The starting design, an 88-residue minibinder, lay against a cupin domain-containing protein from Streptomyces, making contact mainly through its second and third helices.

Target sequence: MDVFRPFERRSDGPQVDFIDLAVVPPGSEIGRHRHGDDEEWYVVLEGSATMLLDGEEFPVSAGDIIINRPFGEHGLRNDSDRDVRLFVFQASR

Starting binder sequence: QVVELVEDEDGNYTLDVNSEDPEILKLGEKLKKEYEKLAKEVAKAGSERDAAEVIRDFFRKVLGKVDREALKSIVARVAAILLQIYSQ

The predicted pose of the binder on its target:
């Protein structure tokens, strides 16, 4: 999985933790993890994948924005045969 | 929560985030040329690394200058631009 992080906060600031451009190849995943007091947006730019969000799995595809609420658990699995391209934004509360 | 970017009749993607807020509207006009530059430079980027650098340069101009709701509006607009590029 290739992750290009155009921005990452280098000190404690109130607005943005990071902004990523990520490529998830077939068979790869963003592992399940539980968030703290933050909000994270996955924007699907290209491809389709299976999203895990708060105990549910559902398909996502280009044009979808998945907003992960504070203290939620999420992950994404590329179970397709094509690359999935994401734009990711995370900000702490 | 799942939210979709809406494709208009011309094939452009949009997301309405605080679009009626006068400060958000002013910000959109102020950044119009920066959005146009971002779109052009990402579209011609030769690699994912080059595209990421364009995005970084754009956000370095705006981060720390706007509140959180304005920032979300900017992020949504950038997302729409990127989607248009990658859906071609």
């Amino acid at each position: 999985m290739d992750v290009f992080r155009p921005f990452e906060r280098r000190s404690d600031g109130p607005q943005v933790d990071f902004i990523d451009l990520a490529v998830v190849p077939p068979g790869s995943e963003i592992g399940r993890h539980r968030h703290g007091d933050d909000e994270e947006w996955y924007v699907v730019l290209e491809g389709s994948a299976t999203m895990l969000l708060d105990g549910e799995e559902f398909p996502v595809s280009a044009g979808d924005i998945i907003i992960n609420r504070p203290f939620g658990e999420h992950g994404l699995r590329n179970d397709s045969d094509r690359d999935v391209r994401l734009f990711v934004f995370q900000a702490s509360r | 929560q799942v939210v979709e970017l809406v494709e208009d009749e011309d094939g452009n993607y949009t997301l309405d985030v605080n679009s009626e807020d006068p400060e958000i509207l002013k910000l959109g006009e102020k950044l119009k040329k920066e959005y146009e530059k971002l779109a052009k430079e990402v579209a011609k980027a030769g690699s994912e690394r080059d595209a990421a650098e364009v995005i970084r340069d754009f956000f370095r101009k705006v981060l720390g200058k706007v509140d959180r709701e304005a920032l979300k509006s900017i992020v949504a607009r950038v997302a729409a631009i990127l989607l248009q590029i990658y859906s071609q």

Helix 2 covered target Phe4, Pro6, Phe7 and Ile19, while helix 3 crossed a hydrophobic sheet surface including target Trp41, Val43, Leu45, Phe87 and Phe89. Binder Glu48 formed a salt bridge with target Arg85, as did binder Arg68 and Lys72 with target Glu39. The binder's N-terminal strand added backbone hydrogen bonds. All structures and outcomes here were computed predictions, untested by experiment. Each design was made from, and compared with, the best so far (the parent), and all substitutions were in the binder.

Changing valine 78 to tyrosine was predicted to impair binding severely. The helix 3 valine had rested on target Phe87, where there may be no room for a phenol ring. No reliable binding pose emerged.

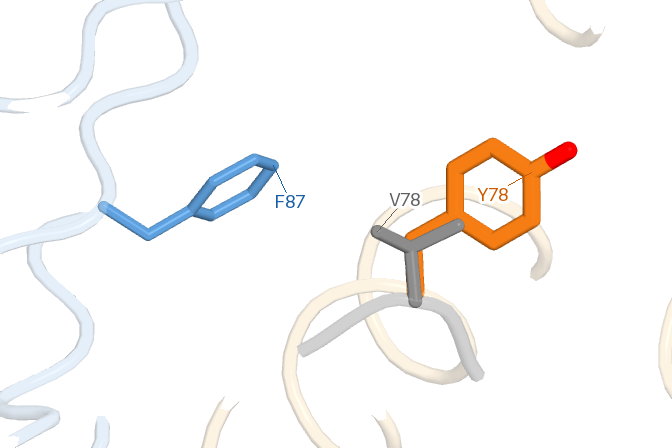
Valine 78 to tyrosine beside target Phe87, with the old side chain gray, the new one orange and target residues blue. The close-ups each come from a single predicted structure, whose polar contacts are dashed; the text follows the consensus of the predictions, so the two can differ.

Phenylalanine 59 to methionine, leucine 71 to tyrosine and valine 75 to tryptophan together sharply decreased predicted affinity. The original residues had covered target Gln15, Val16, Ile19, Trp41 and Phe89. Larger rings on helix 3 plausibly crowded this patch, though the placement was too uncertain to tell.

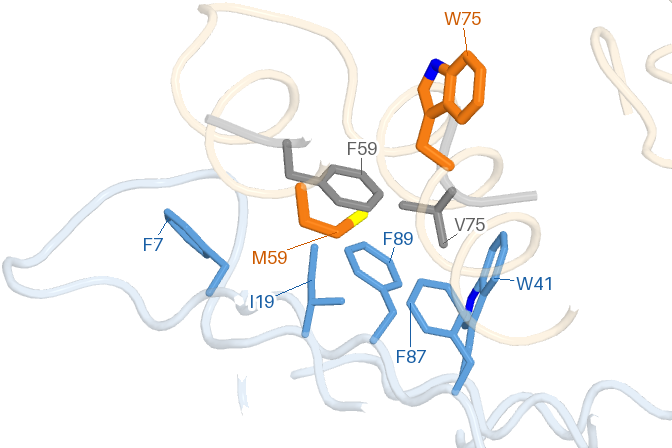
Phenylalanine 59 to methionine and valine 75 to tryptophan, overlaid on the parent pose near target Ile19, Trp41 and Phe89.

Combining phenylalanine 59 to leucine, leucine 71 to arginine and lysine 72 to glutamate gave a much poorer predicted binder, with no dependable pose. Charge replaced the leucine that had touched target Val16 and Phe89, and an acid replaced the partner of target Glu39; either could have been costly.

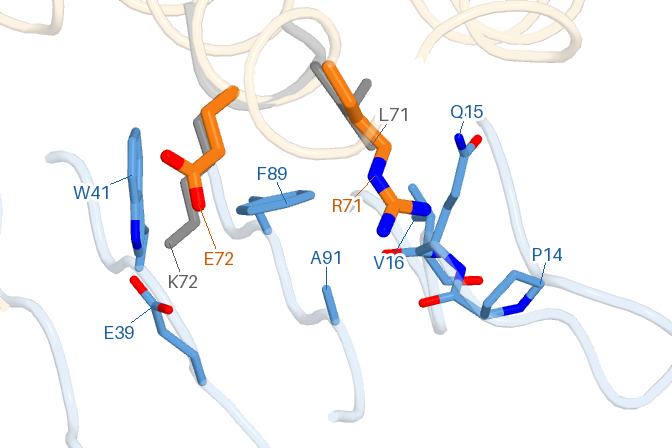
Leucine 71 to arginine and lysine 72 to glutamate, overlaid on the parent pose near target Val16, Glu39 and Phe89.

With isoleucine 55 to valine, aspartate 67 to asparagine and leucine 71 to glutamate, predicted affinity fell steeply and the pose became uncertain. Binder Ile55 had contacted target Pro6, while Asp67 only grazed target Gln15. Burying a carboxylate at position 71 seemed the likeliest penalty.

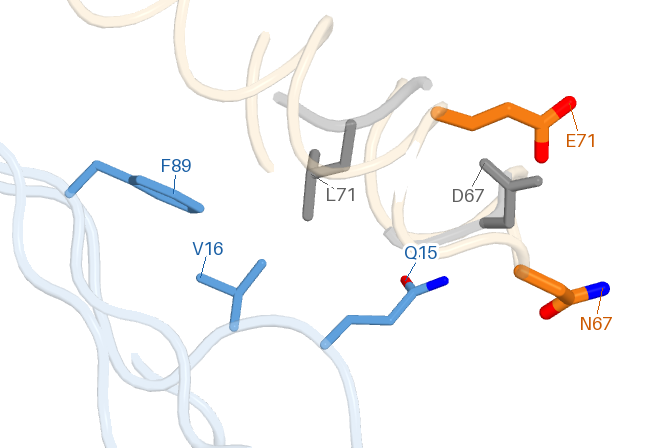
Leucine 71 to glutamate and aspartate 67 to asparagine, overlaid on the parent pose near target Gln15, Val16 and Phe89.

Glycine 64 to asparagine left predicted binding essentially unchanged and was not retained. This loop glycine had only brushed target Gln15, and the asparagine found no lasting partner.

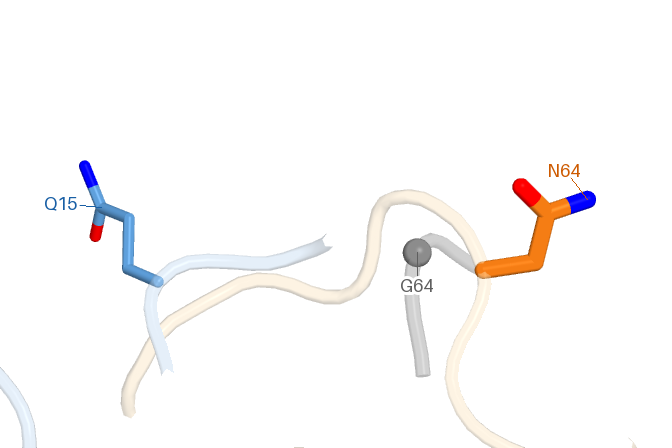
Glycine 64 to asparagine near target Gln15.

Alanine 52 to phenylalanine, alanine 76 to valine and leucine 82 to methionine were predicted to impair binding greatly, leaving no credible pose. Binder Ala52 had sat against target Pro6, Ala76 near target Trp41, and Leu82 on target Leu45 and Phe87. A ring at position 52 may have held the helix away.

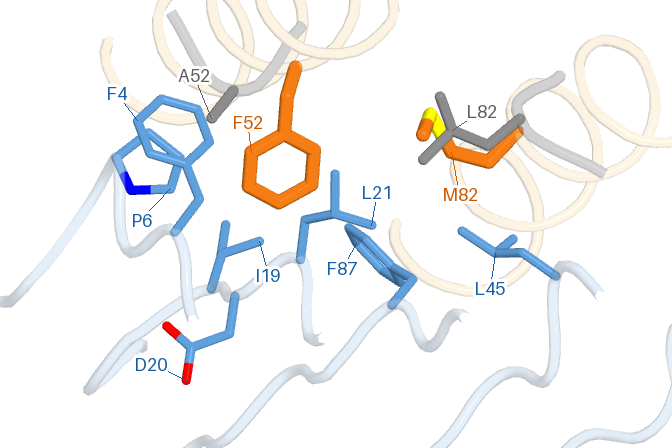
Alanine 52 to phenylalanine and leucine 82 to methionine among target Phe4, Pro6, Leu45 and Phe87.

Predicted affinity decreased when valine 75 was changed to isoleucine. Both side chains touched target Trp41 and Phe89, but binder Lys72 lost its salt bridge to target Glu39. The added methyl group may have nudged helix 3.

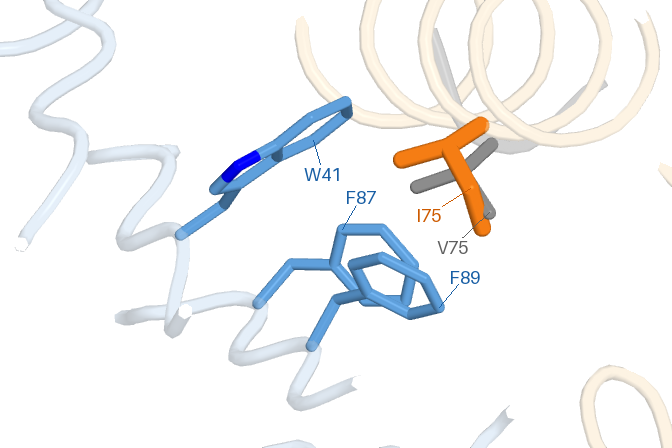
Valine 75 to isoleucine beside target Trp41, Phe87 and Phe89.

The design carrying glutamine 1 to tryptophan, arginine 56 to leucine and valine 75 to glutamate was a far poorer predicted binder and could not be placed confidently. Binder Gln1 had made a backbone hydrogen bond with target Ile67, and Arg56 had leaned on target Pro6. An acid against target Trp41 and Phe89 was the most obvious mismatch.

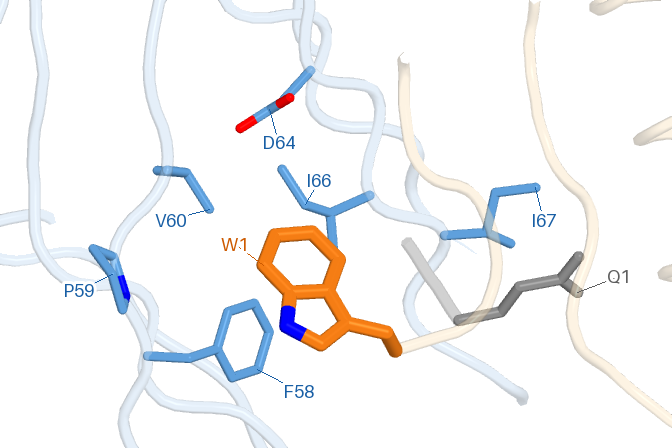
Glutamine 1 to tryptophan near target Phe58, Ile66 and Ile67.

Aspartate 67 to threonine, lysine 72 to alanine and tyrosine 86 to glutamine markedly decreased predicted affinity. No reliable pose remained. Removing both the lysine's salt bridge to target Glu39 and the ring lying on target Leu45 and Arg85 may have loosened both ends of helix 3.

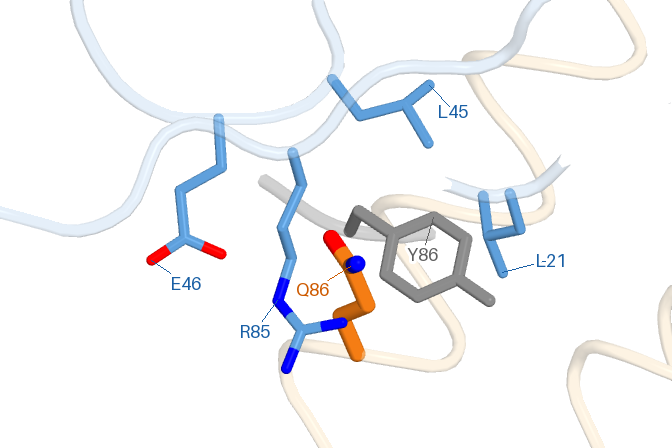
Tyrosine 86 to glutamine near target Leu45 and Arg85.

Valine 2 to leucine, lysine 72 to arginine and tyrosine 86 to leucine were together predicted to impair binding heavily, again without a settled pose. The valine had touched target Phe58. Position 72 stayed positive and the others nonpolar, so side-chain shape may have mattered, although no single cause was isolated.

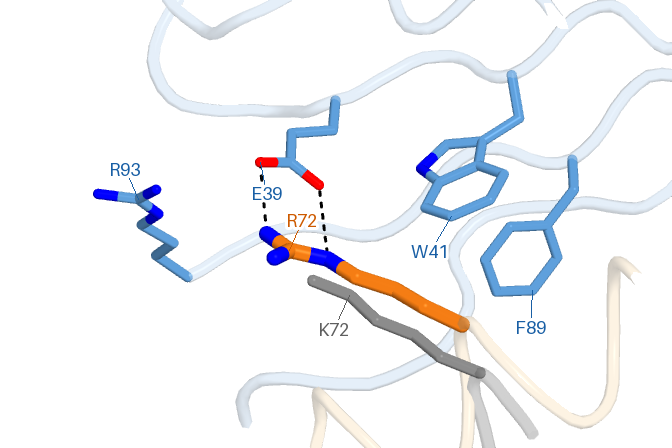
Lysine 72 to arginine near target Glu39 and Trp41.

Alanine 76 to leucine made no appreciable difference to predicted affinity, and the parent was kept. The leucine packed against target Trp41, which alanine had scarcely reached, suggesting spare room but little to gain.

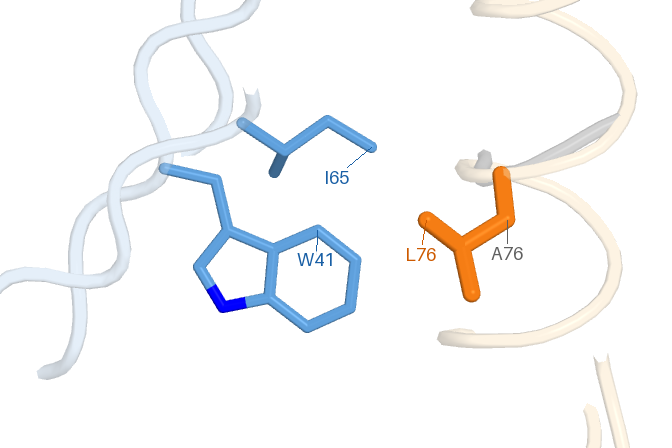
Alanine 76 to leucine near target Trp41 and Ile65.

Glutamate 48 to glutamine gave a comparable predicted binder and was not carried forward. This helix 2 residue traded its salt bridge for hydrogen bonds to target Arg85 and the Leu21 backbone while staying on target Phe4, which perhaps compensated for the lost charge.

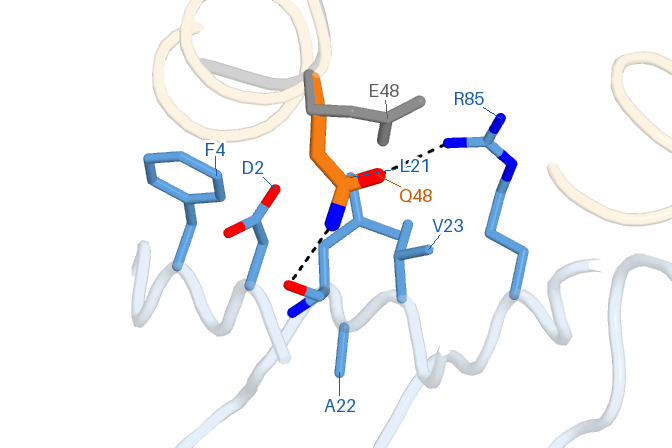
Glutamate 48 to glutamine near target Phe4, Leu21 and Arg85.

Glutamate 4 to serine, leucine 82 to tryptophan and leucine 83 to threonine caused a large decrease in predicted affinity, with no trustworthy pose. Any relief of repulsion between binder Glu4 and target Asp64 was probably outweighed by replacing the leucines on target Leu45 with one bulky and one small, polar residue.

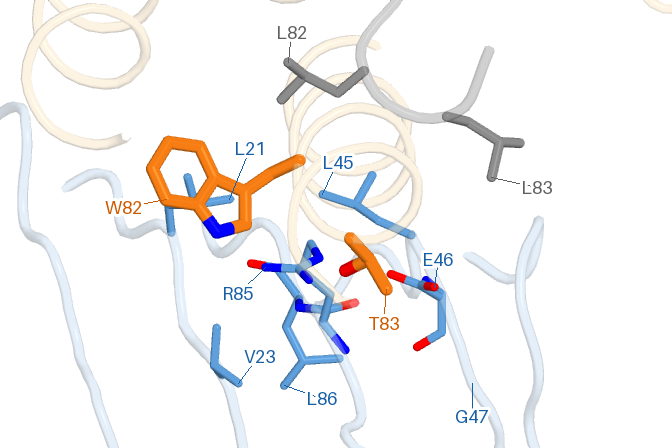
Leucine 82 to tryptophan and leucine 83 to threonine, overlaid on the parent pose near target Leu45 and Arg85.

Glutamate 48 to aspartate was predicted to improve binding, and this design became the parent. The shorter acid kept the salt bridge to target Arg85 and the packing on target Phe4 and Val23. Binder Val3, Val75 and Ala76 gained contact with target Ile67, Phe87 and Trp41, respectively. Closer seating was possible, but the helix 3 gains had also accompanied glutamine, so they did not fully explain the result.

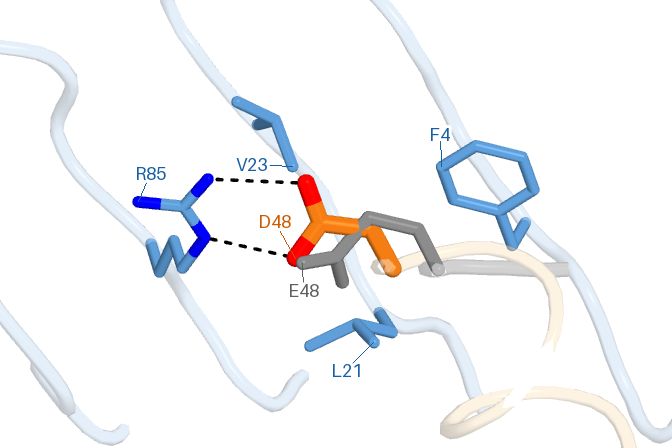
Glutamate 48 to aspartate near target Phe4, Val23 and Arg85.

Glycine 28 to alanine, arginine 60 to glutamate and arginine 77 to isoleucine increased predicted affinity, and all were retained. None of these helical positions steadily touched the target before or after. Binder Leu83 reached target Ile65, while the Arg68 salt bridge and some N-terminal strand packing disappeared. The contacts offered no clear explanation, though alanine generally stabilizes helices better than glycine.

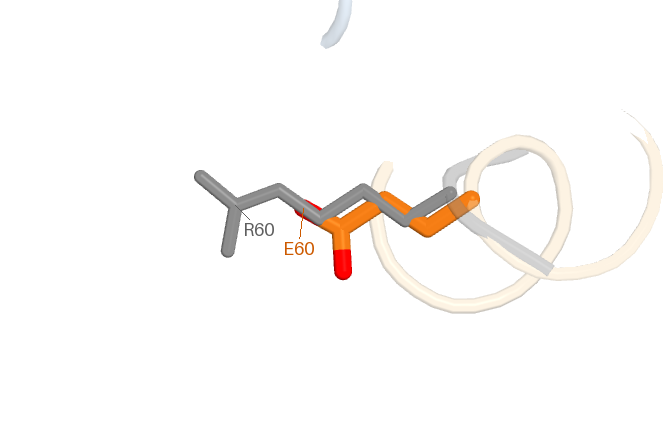
Arginine 60 to glutamate, with no target residue close enough to be drawn.

Leucine 31 to histidine, leucine 63 to glutamine and valine 75 to leucine yielded a better predicted binder, which became the parent. Position 31 stayed outside the interface, and position 63 moved from target Phe7 to Pro14. Binder Leu75 kept target Phe89 but exchanged Trp41 and Phe87 for Val16 and Ile19, while binder Ile55 and Phe59 picked up target Phe87 and Phe7. Leucine, branching farther from the backbone than valine or isoleucine, may have fitted better, but it was not tested alone.

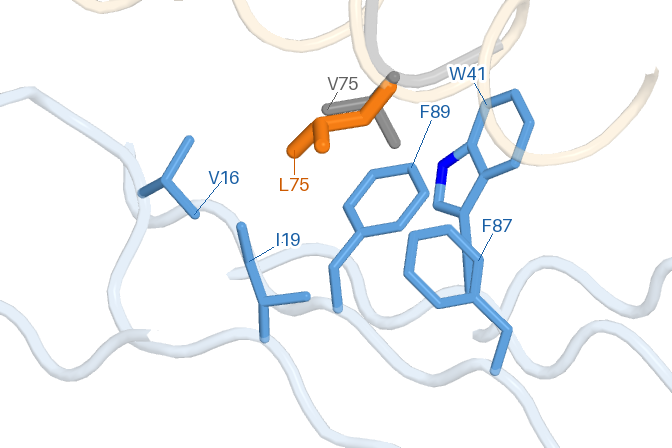
Valine 75 to leucine among target Val16, Ile19, Trp41, Phe87 and Phe89.

Valine 2 to aspartate, tyrosine 35 to leucine and arginine 49 to glutamate were predicted to impair binding. Positions 2 and 35 had no stable target contact, and Glu49 still lay on target Phe4. Binder Leu71 lost target Pro14 while Tyr86 regained target Arg85, small shifts that left the cause unclear.

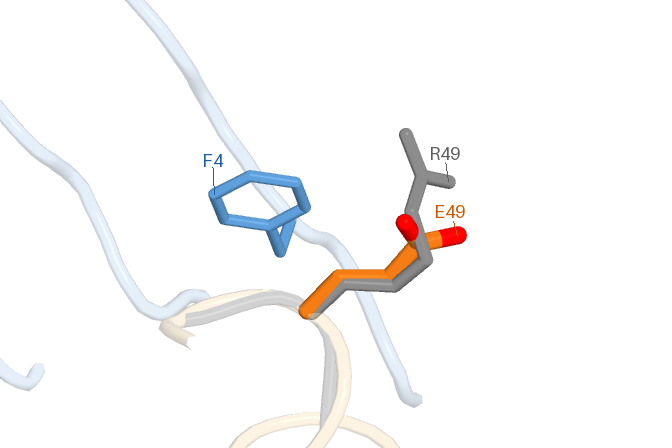
Arginine 49 to glutamate beside target Phe4.

Arginine 68 to tyrosine, leucine 71 to valine and leucine 75 to isoleucine lowered predicted affinity. Tyrosine removed a charge repulsion with target Arg93 but also a hydrogen bond to the target Ser92 backbone. Val71 lost target Pro14 and Gln15, and Ile75 swapped target Val16 for Trp41. Thinner coverage of this target loop may have contributed.

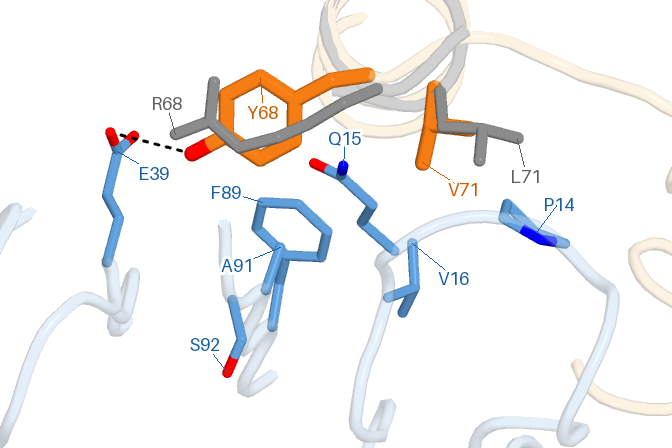
Arginine 68 to tyrosine and leucine 71 to valine near target Pro14, Gln15, Val16 and Ser92.

The best design, a far better predicted binder than the start, therefore carried Ala28, His31, Asp48, Glu60, Gln63, Leu75 and Ile77. Its confidently modelled interface rested on helices 2 and 3.

Final binder sequence: QVVELVEDEDGNYTLDVNSEDPEILKLAEKHKKEYEKLAKEVAKAGSDRDAAEVIRDFFEKVQGKVDREALKSILAIVAAILLQIYSQ

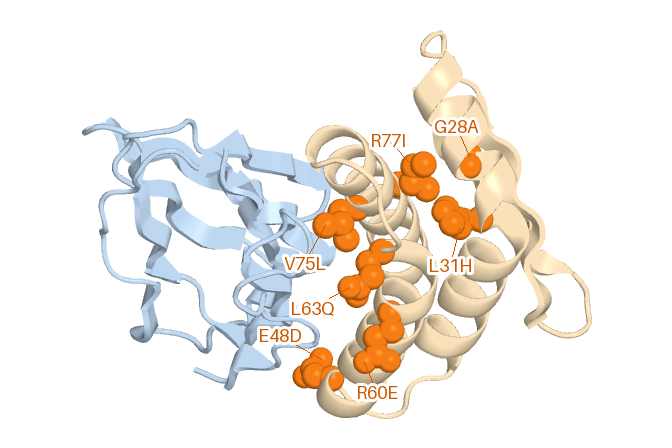
The final complex, with the target pale blue, the binder pale orange and side chains differing from the start as orange spheres.

Overall, the predictions favored closely fitted nonpolar side chains on this target. On binder helix 3, these were leucines at 71 and 75 over target Pro14, Val16, Ile19 and Phe89, compact Val78 and Ala79 over target Phe87, and Leu82, Leu83 and Tyr86 around target Phe87 and Leu45. On helix 2, Ala52, Ile55 and Phe59 covered target Phe4, Pro6, Phe7 and Ile19. At the margins, the predictions favored aspartate at 48 facing target Arg85, and the best design kept Lys72 facing target Glu39 and Arg68 at the target Ser92 backbone. They disfavored tyrosine at 78 and isoleucine at 75 and, on evidence from combined substitutions only, charges or large rings at 71 and 75, bulk at 52 and 82, and replacement of Lys72 or Tyr86.